# Mutating a minibinder against a CesT family chaperone

The surface covered by this binder combined an exposed edge of β-sheet, a neighbouring helix rich in alanine and leucine, and a loop with both polar and nonpolar side chains. It belonged to a Tir chaperone protein (CesT) family protein from the Telluria group. Nothing here was measured in a laboratory: all structures and binding effects were computational predictions.

Target sequence: MTHMRINPSLLGAIPSRDAPSRWSLSNPQQLQMTIACPDADDLFTAAIRIATLLPDAQAYQLAAALMLNSDSANLNGGAVAYNVHDDSFLYCKAIDARQLTLSAFRGQVEEGFATAATLRELLLHAQEDVGPQPSPSRSASTLDRLSMREPS

Starting 70-residue minibinder: SPRRGGLPLRVLFLDENGDWIANPYVYTEEEMLRVIEEVGRRLPPEKRERFLRVARRMVREAFRRLRRRR

Co-folded model of the target and the binder:
């Protein structure tokens, strides 16, 4: 146990009324982070929704999100996750705050927001990198045209 | 099997509460498909078939692209 207790409310996070071990925090870019500490042990998880599944692009969206996980340089220790019940894509990161100051915890939260913003942009650009396709068709039937091209 | 230099892929699936359903590291398409089947068995029946259809296609496309990145 560290000498410090981390309370996300000290960063302006709003506790959930239905789950006392959960908080919500928004940033100026309108990303919303859910912070959880289910065992009250300073072992936090942070999750930020970066996209929702589009009806006409389902499989290619999932493929693009999975490909983001193959490039660790942009993940900063987290991962892109898929919530199977509400069809959302989230950036998820574990934060072990047992030996963190509040300031260091804030830094991890800010890094989480910055990473999520980057991943959201990369996911959008991956969708735009789909090869030639008829406009305005963006149906699931064009999934085989989705490409995650990389600079050589 | 794919080369290990750009792998493994981390696969993370969450339930409605944000709890982790599966978080394996996988190296091959077959391994990923097995994870997808396991996740599907944990879903309510009304969601299972849609999930399996979409996720299998996702896996096949992701591994196709990994091979082409060479």
């Amino acid at each position: 146990m560290t000498h410090m207790r981390i309370n996300p409310s000290l960063l302006g996070a709003i506790p959930s009324r239905d789950a006392p071990s959960r908080w919500s925090l928004s940033n100026p870019q309108q990303l919303q982070m859910t912070i959880a500490c289910p065992d009250a042990d300073d072992l936090f998880t942070a999750a930020i929704r970066i996209a929702t599944l589009l009806p006409d692009a389902q499989a290619y969206q999932l493929a693009a999100a999975l490909m983001l996980n193959s490039d660790s340089a942009n993940l900063n220790g987290g991962a892109v996750a898929y919530n199977v019940h509400d069809d959302s894509f989230l950036y998820c990161k574990a934060i072990d705050a047992r030996q963190l100051t509040l300031s260091a915890f804030r830094g991890q939260v800010e890094e989480g927001f910055a990473t999520a913003a980057t991943l959201r942009e990369l996911l959008l650009h991956a969708q735009e990198d789909v090869g030639p396709q008829p406009s305005p068709s963006r149906s699931a039937s064009t999934l085989d045209r989705l490409s995650m091209r990389e600079p050589s | 099997s794919p080369r290990r230099g750009g792998l493994p892929l981390r696969v993370l699936f969450l339930d409605e509460n944000g709890d982790w359903i599966a978080n394996p590291y996988v190296y091959t398409e077959e391994e990923m498909l097995r994870v997808i089947e396991e996740v599907g068995r944990r879903l309510p029946p009304e969601k299972r078939e849609r999930f399996l259809r979409v996720a299998r296609r996702m896996v096949r496309e992701a591994f196709r692209r990994l091979r082409r990145r060479r």

The binder's first strand paired with the target's sheet, with binder L12 and L14 forming backbone hydrogen bonds to target Y82 and V84. Its second helix ran along target Q58 to S70, and binder R50 formed a salt bridge with target D87. Each step mutated the working design, meaning the best one so far, and was compared with it. All mutations refer to the binder.

## Step 1: P24E, K47M and V54L

In terms of predicted binding, P24E, K47M and V54L together were a large improvement. In the second helix, V54 had reached only target Q58, whereas the longer leucine also met A59 and L62. M47 replaced the lysine's hydrogen bond to the backbone of target H85 with packing against that residue. Position 24, in the second strand, had no lasting target contact in either form.

Better nonpolar coverage was a plausible cause, though no single mutation could be credited. All three entered the working design.

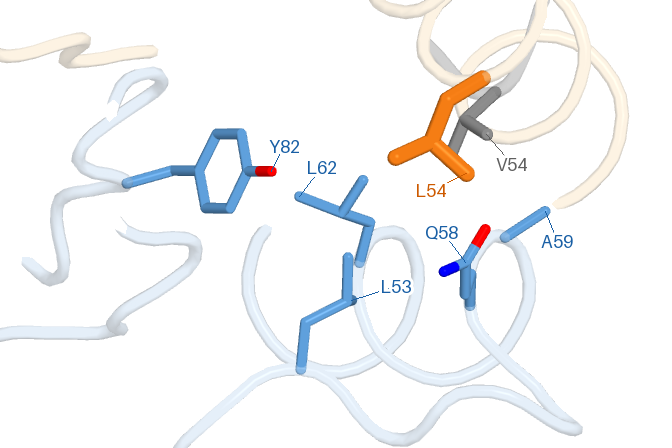
V54L near target Q58, A59 and L62, with the old side chain in gray, the new one in orange and target residues in blue. These views use one predicted model apiece and draw its polar contacts as dashes; a bond that most other predictions lack is treated as absent in the text.

## Step 2: E16P, M32F and M58A

The variant with E16P, M32F and M58A had lower predicted affinity than the working design. In the second helix, M58 had spanned target L62, A63 and L66, while alanine met only A59 and L62. P16 in the loop still touched target H85, and F32 in the first helix still touched target L66.

Binder A62 gained contact with target L66, but the backbone hydrogen bonds from binder L14 to target V84 and from binder D15 to target N83 disappeared. Either the smaller side chain at 58 or the loosened strand pairing could have been responsible.

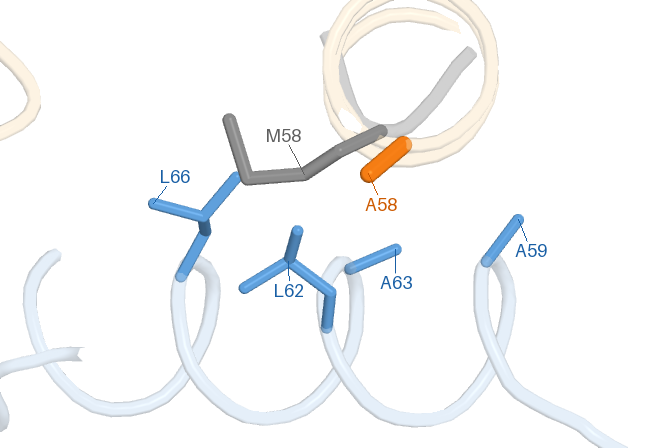
M58A beside target A59, L62, A63 and L66.

## Step 3: F13R

Modeling suggested that, upon F13R, the binder lost much of its affinity. F13, in the first strand, had rested against target Y82 and V84, and the variant could not be placed reliably on the target. A flexible, charged arginine was probably a poor substitute for a flat ring on this nonpolar patch.

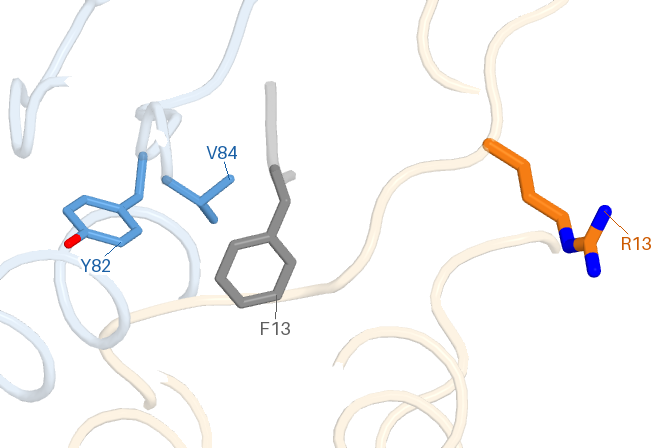
F13R near target Y82 and V84, with the variant laid onto the earlier design's pose.

## Step 4: E61A

Under E61A, the interface was expected to become weaker. In the second helix, E61 had lain against target Y60 and A63, whereas alanine only grazed A59 and A63. Glutamate can pack through the carbon portion of its side chain, so the lost reach toward Y60 may have mattered.

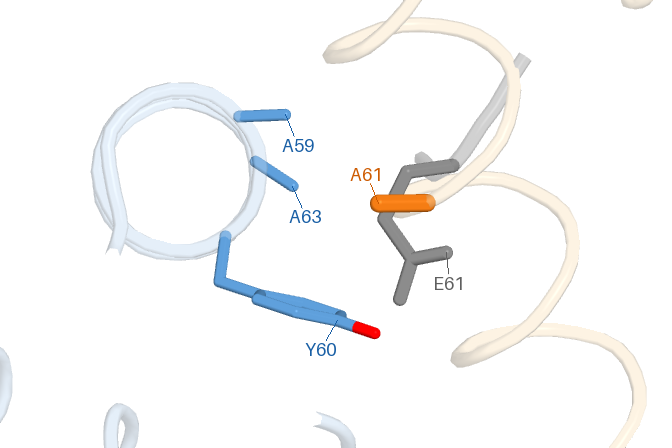
E61A beside target A59, Y60 and A63.

## Step 5: L14W, I21V and F51Y

For predicted binding, L14W, I21V and F51Y were a long way backward. Binder L14 had fitted against target A81 and N83 within the paired strand. F51, in the second helix, had contacted target V84, which I21 in the second strand only brushed. The variant's position was uncertain. Tryptophan may have crowded the strand, but its effect could not be separated from the others.

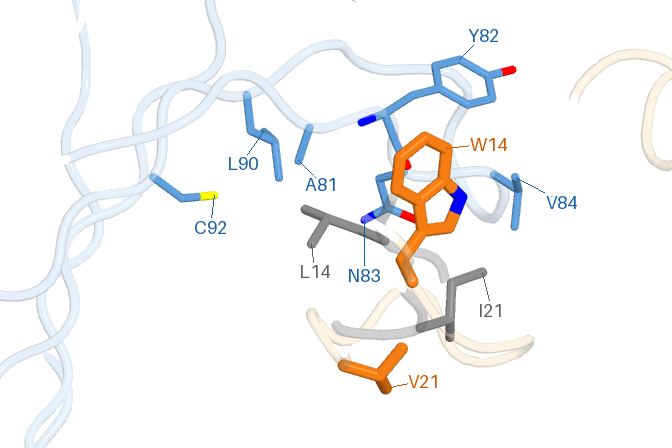
L14W and I21V, with target A81, N83, V84, L90 and C92.

## Step 6: G6N, L14F and F51L

Predicted affinity was far lower with G6N, L14F and F51L, and no dependable binding arrangement emerged. G6, in a loop, had made only glancing contact with target S70. The other mutations again put a ring at 14 and altered the side chain at 51 that met target V84. Either could have spoiled the fit, as could the loss of glycine's flexibility.

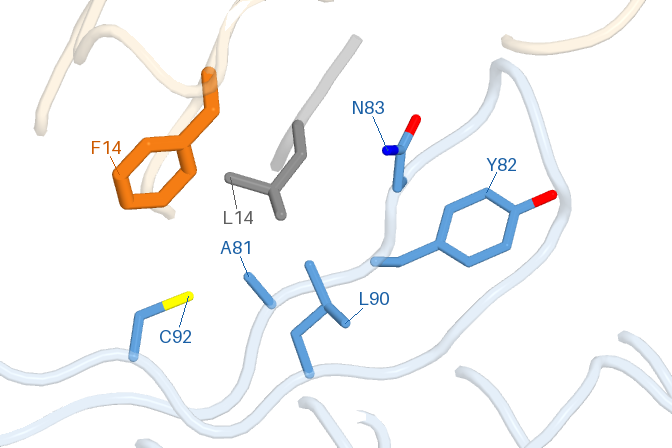
L14F near target A81, N83, L90 and C92.

## Step 7: L12P, F13L and E16A

Modeling indicated a large loss of affinity upon L12P, F13L and E16A. The original residues had contacted target A81, the Y82 and V84 patch, and H85, respectively, and the variant's placement was unresolved. Proline lacks the backbone NH used in strand pairing, which made L12P a natural suspect given that position's bonding to target Y82. It was not tested alone, however.

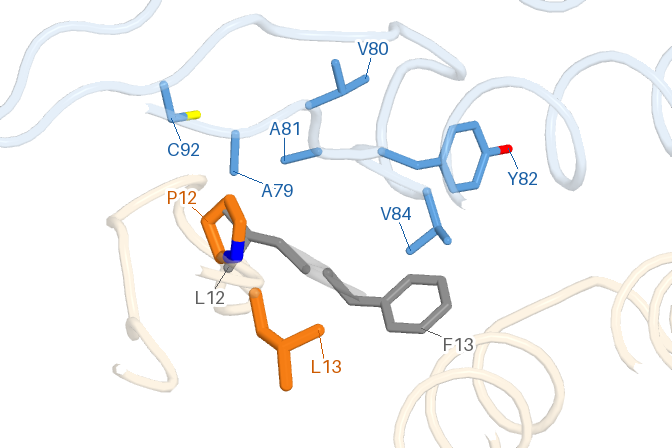
L12P and F13L alongside target A81, Y82 and V84.

## Step 8: E61D

With E61D, the interface was predicted to become much weaker. Aspartate kept the charge but shortened the side chain that had reached target Y60 and A63, and the complex could not be modeled with confidence. Together with E61A, this suggested that length mattered and charge alone was insufficient. Aspartate's poorer fit in helices might explain why it fared worse than alanine.

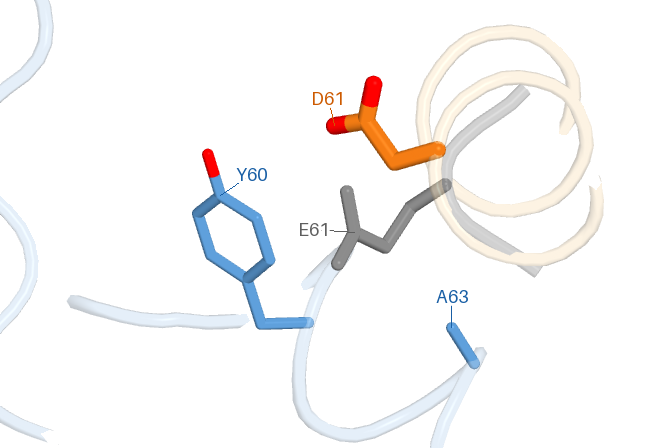
E61D near target Y60 and A63, overlaid on the earlier design's pose.

## Step 9: L12A

In computed binding, L12A was a setback. Alanine kept both the contact with target A81 and the backbone bonding to target Y82, but the binder shifted, and its W20 came against A81. Leucine's bulk had probably helped seat the strand in a way that backbone pairing alone could not.

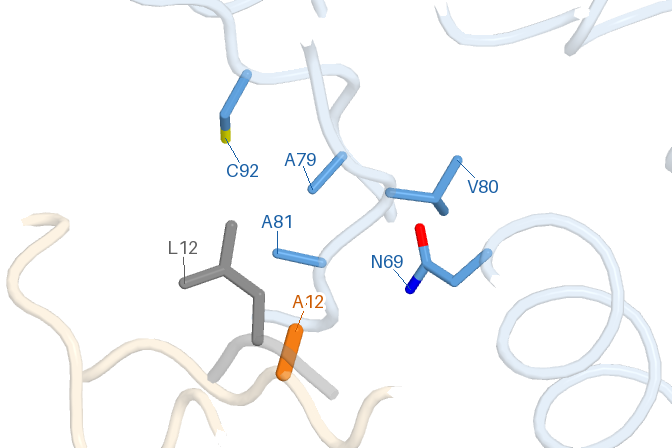
L12A near target A79, V80, A81 and C92.

## Step 10: R3L, R50A and R64Q

The R3L, R50A and R64Q variant had far lower predicted affinity. R3, in a loop, and R64, in the second helix, had only skimmed target S70 and Y60, respectively, whereas R50 had made the salt bridge to target D87. No trustworthy pose was found. Removing that bridge was the most obvious explanation, but the three mutations also stripped away considerable positive charge.

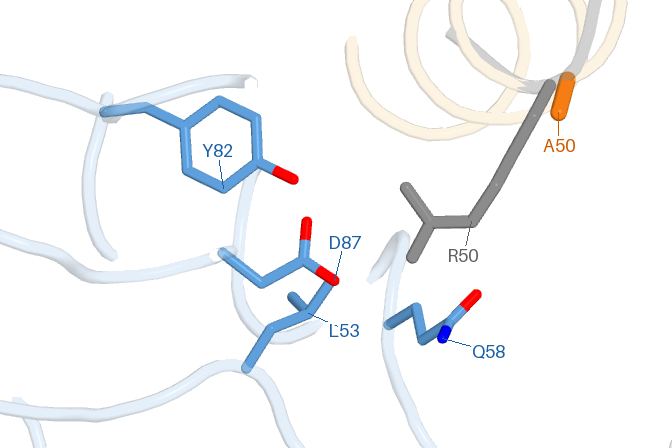
R50A near target Q58, Y82 and D87, overlaid on the earlier design's pose.

## Step 11: L14R

The models pointed to a steep drop in affinity upon L14R, and left the binder's position in doubt. Arginine brought length and charge to the spot where leucine had nestled against target A81 and N83. This single mutation supported what the aromatic substitutions had only hinted at: the site seemed to prefer a medium-sized aliphatic side chain.

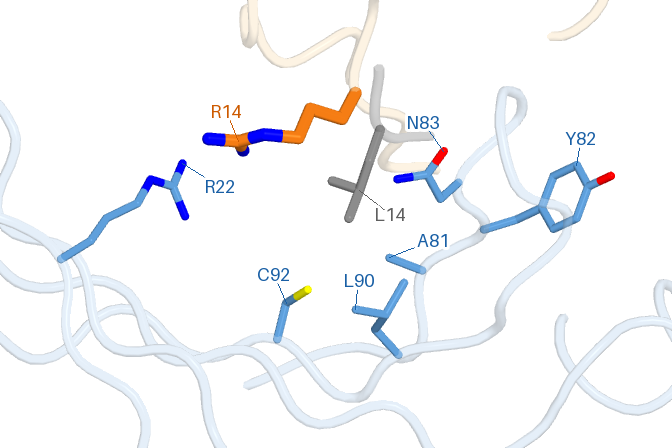
L14R among target R22, A81, N83, L90 and C92, overlaid on the earlier design's pose.

## Step 12: D15L

Under D15L, a much weaker interface was expected, and the variant lacked a reliable pose. D15, just past the first strand, had hydrogen-bonded to target N83 through its backbone, which leucine could also do in principle. The contacts therefore did not explain the loss. Aspartate often stabilizes turns and may have shaped this loop.

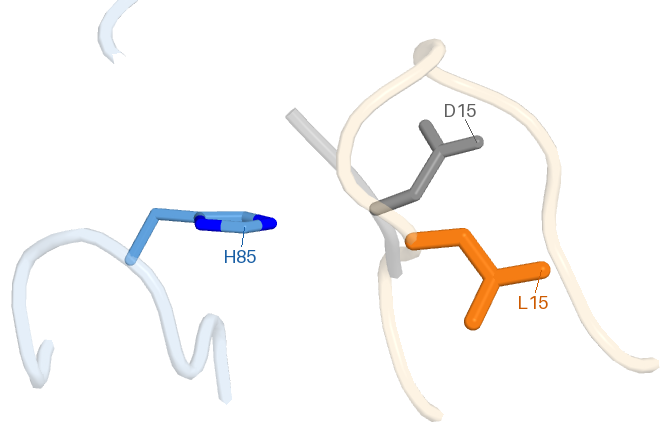
D15L near target H85.

## Step 13: F13Y, L14K and R64Q

Judged by predicted binding, F13Y, L14K and R64Q were a major step backward, with no clear placement on the target. Tyrosine added a hydroxyl to the ring that had met target Y82 and V84, and glutamine replaced an arginine marginally touching target Y60. Lysine put a charge where leucine had met target A81 and N83. That echoed L14R, although the blame could have been shared.

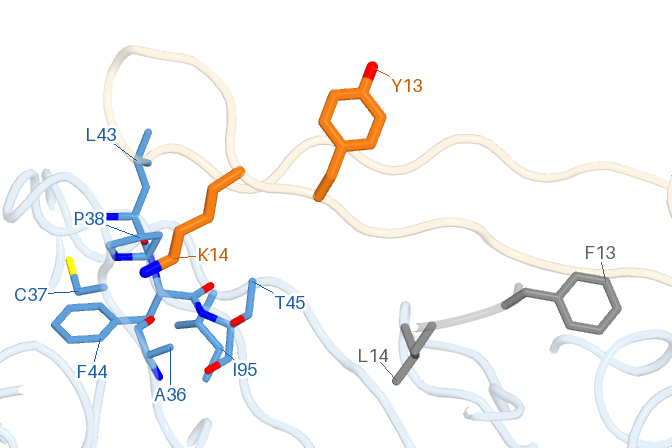
L14K and F13Y with target A36, C37, F44 and T45, overlaid on the earlier design's pose.

## Step 14: N23D

Predicted affinity was higher with N23D. Neither asparagine nor aspartate at this second-strand position kept a steady contact with the target, so the contacts offered no explanation. An indirect effect on the binder's fold or charge was possible. N23D joined the working design.

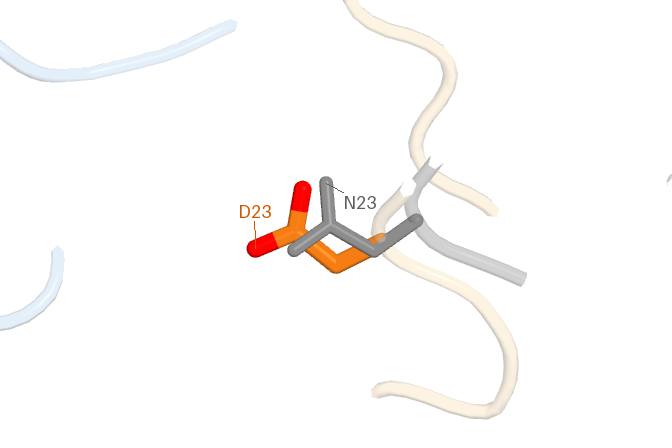
N23D, with no target residue close enough to be drawn.

## Step 15: E16P, L54V and M58Q

Modeling suggested that the binder lost affinity heavily upon E16P, L54V and M58Q, and its pose became uncertain. Binder L54 and M58 had both contacted target L62, with M58 extending to A63 and L66. Shortening one and making the other polar probably left this nonpolar surface poorly covered. Proline at 16, where glutamate had touched target H85, may also have contributed.

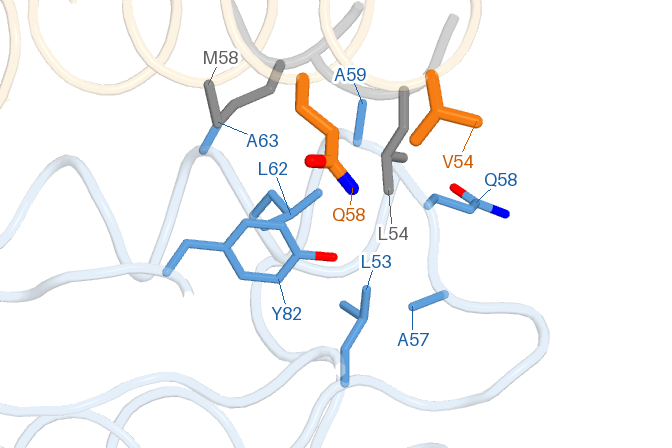
M58Q and L54V near target Q58, A59, L62 and A63, overlaid on the earlier design's pose.

## Step 16: E16P, W20F and M58A

With E16P, W20F and M58A, the computed interface became weaker. In the working design, loop residue W20 had lain against target T45, C92 and K93, but phenylalanine held none of these contacts. Binder L14 also lost touch with target C92. A58 met target A59, L62 and A63 but fell short of L66, while P16 stayed against target H85. Reduced packing on both sheet and helix was a reasonable interpretation.

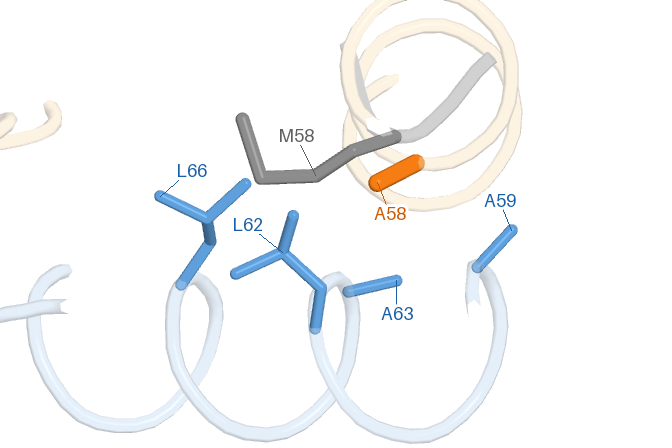
M58A against target A59, L62, A63 and L66.

## Step 17: E16I

For predicted binding, E16I was a severe setback. The glutamate had rested against target H85, and the isoleucine variant could not be positioned with confidence. A β-branched, nonpolar residue may have suited this loop poorly. Lost charge was an incomplete explanation, since two variants with proline here had kept the H85 contact.

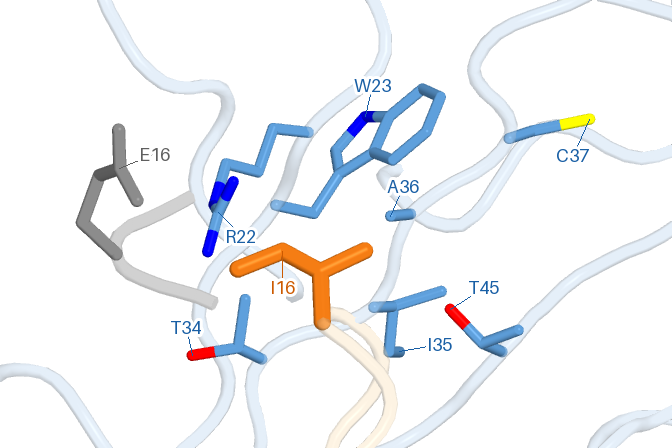
E16I with target R22, W23, T34 and T45, overlaid on the earlier design's pose.

## Step 18: L12F

The L12F variant had much lower predicted affinity. Phenylalanine kept leucine's contacts with target A81 and C92 and its backbone bonding to Y82, and also reached target A79. Elsewhere, however, binder L9 lost target N69, binder L14 lost target C92, and binder W20 lost target T45. The ring apparently gained local contact at its neighbours' expense. With alanine also unfavorable, leucine seemed the best-fitting size tried.

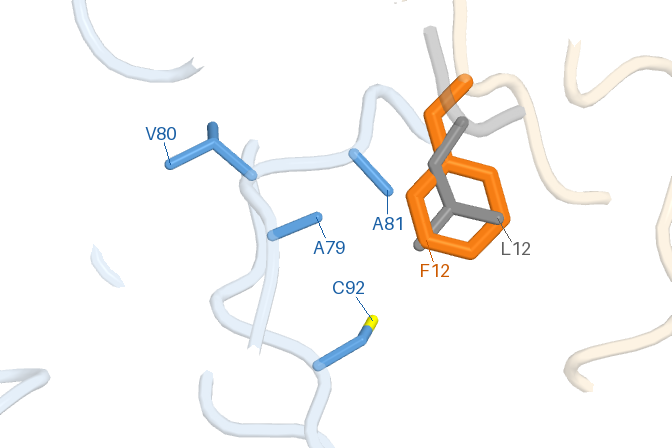
L12F beside target A79, V80, A81 and C92.

## Step 19: A55H

Modeling suggested that, upon A55H, the binder gained affinity. Alanine at this second-helix position had made no persistent target contact, whereas histidine reached both target L62 and Y82. Its ring probably filled unused space between the target's helix and sheet. A55H was carried forward.

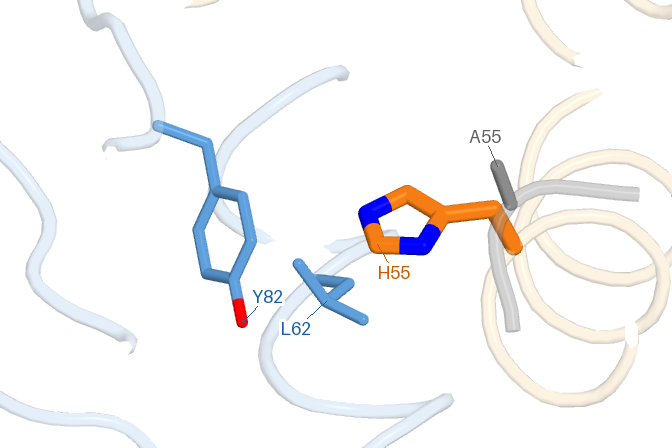
A55H next to target L62 and Y82.

## The resulting design

The best design overall combined N23D, P24E, K47M, V54L and A55H. Its interface was modeled with confidence, and its predicted binding was far better than that of the starting design.

Final sequence: SPRRGGLPLRVLFLDENGDWIADEYVYTEEEMLRVIEEVGRRLPPEMRERFLRLHRRMVREAFRRLRRRR

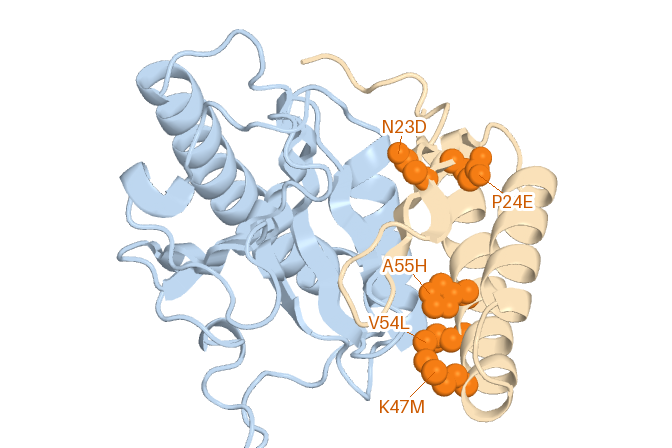
The whole final complex, with the target in pale blue, the binder in pale orange and side chains that differ from the start as orange spheres.

## What this target wants from a binder

Along the target's sheet, the predictions favored a strand paired with Y82 and V84 and carrying closely fitted nonpolar side chains. Binder L12 and L14 sat over target A81 and C92, with binder F13 against target Y82 and V84. The adjoining loop fared best with D15, E16 and W20 intact, though the evidence for W20 came from a combined mutation.

Along the target's helix, the predictions favored side chains long enough to cover A59, Y60, L62, A63 and L66. These were binder L54, H55, M58 and E61, with H55 also reaching target Y82. Near the target's loop, the best design placed binder F51 against V84, M47 against H85 and R50 opposite D87. Positions 47, 50, 51, 54 and 58 were changed only in combinations, so their individual roles remained inferences.

The predictions argued against arginine at binder positions 13 and 14, shrinking or enlarging L12, shortening E61, and bulky aliphatic residues at 15 or 16. They favored keeping the paired strand as it was and extending the second helix's side chains toward uncovered target surface.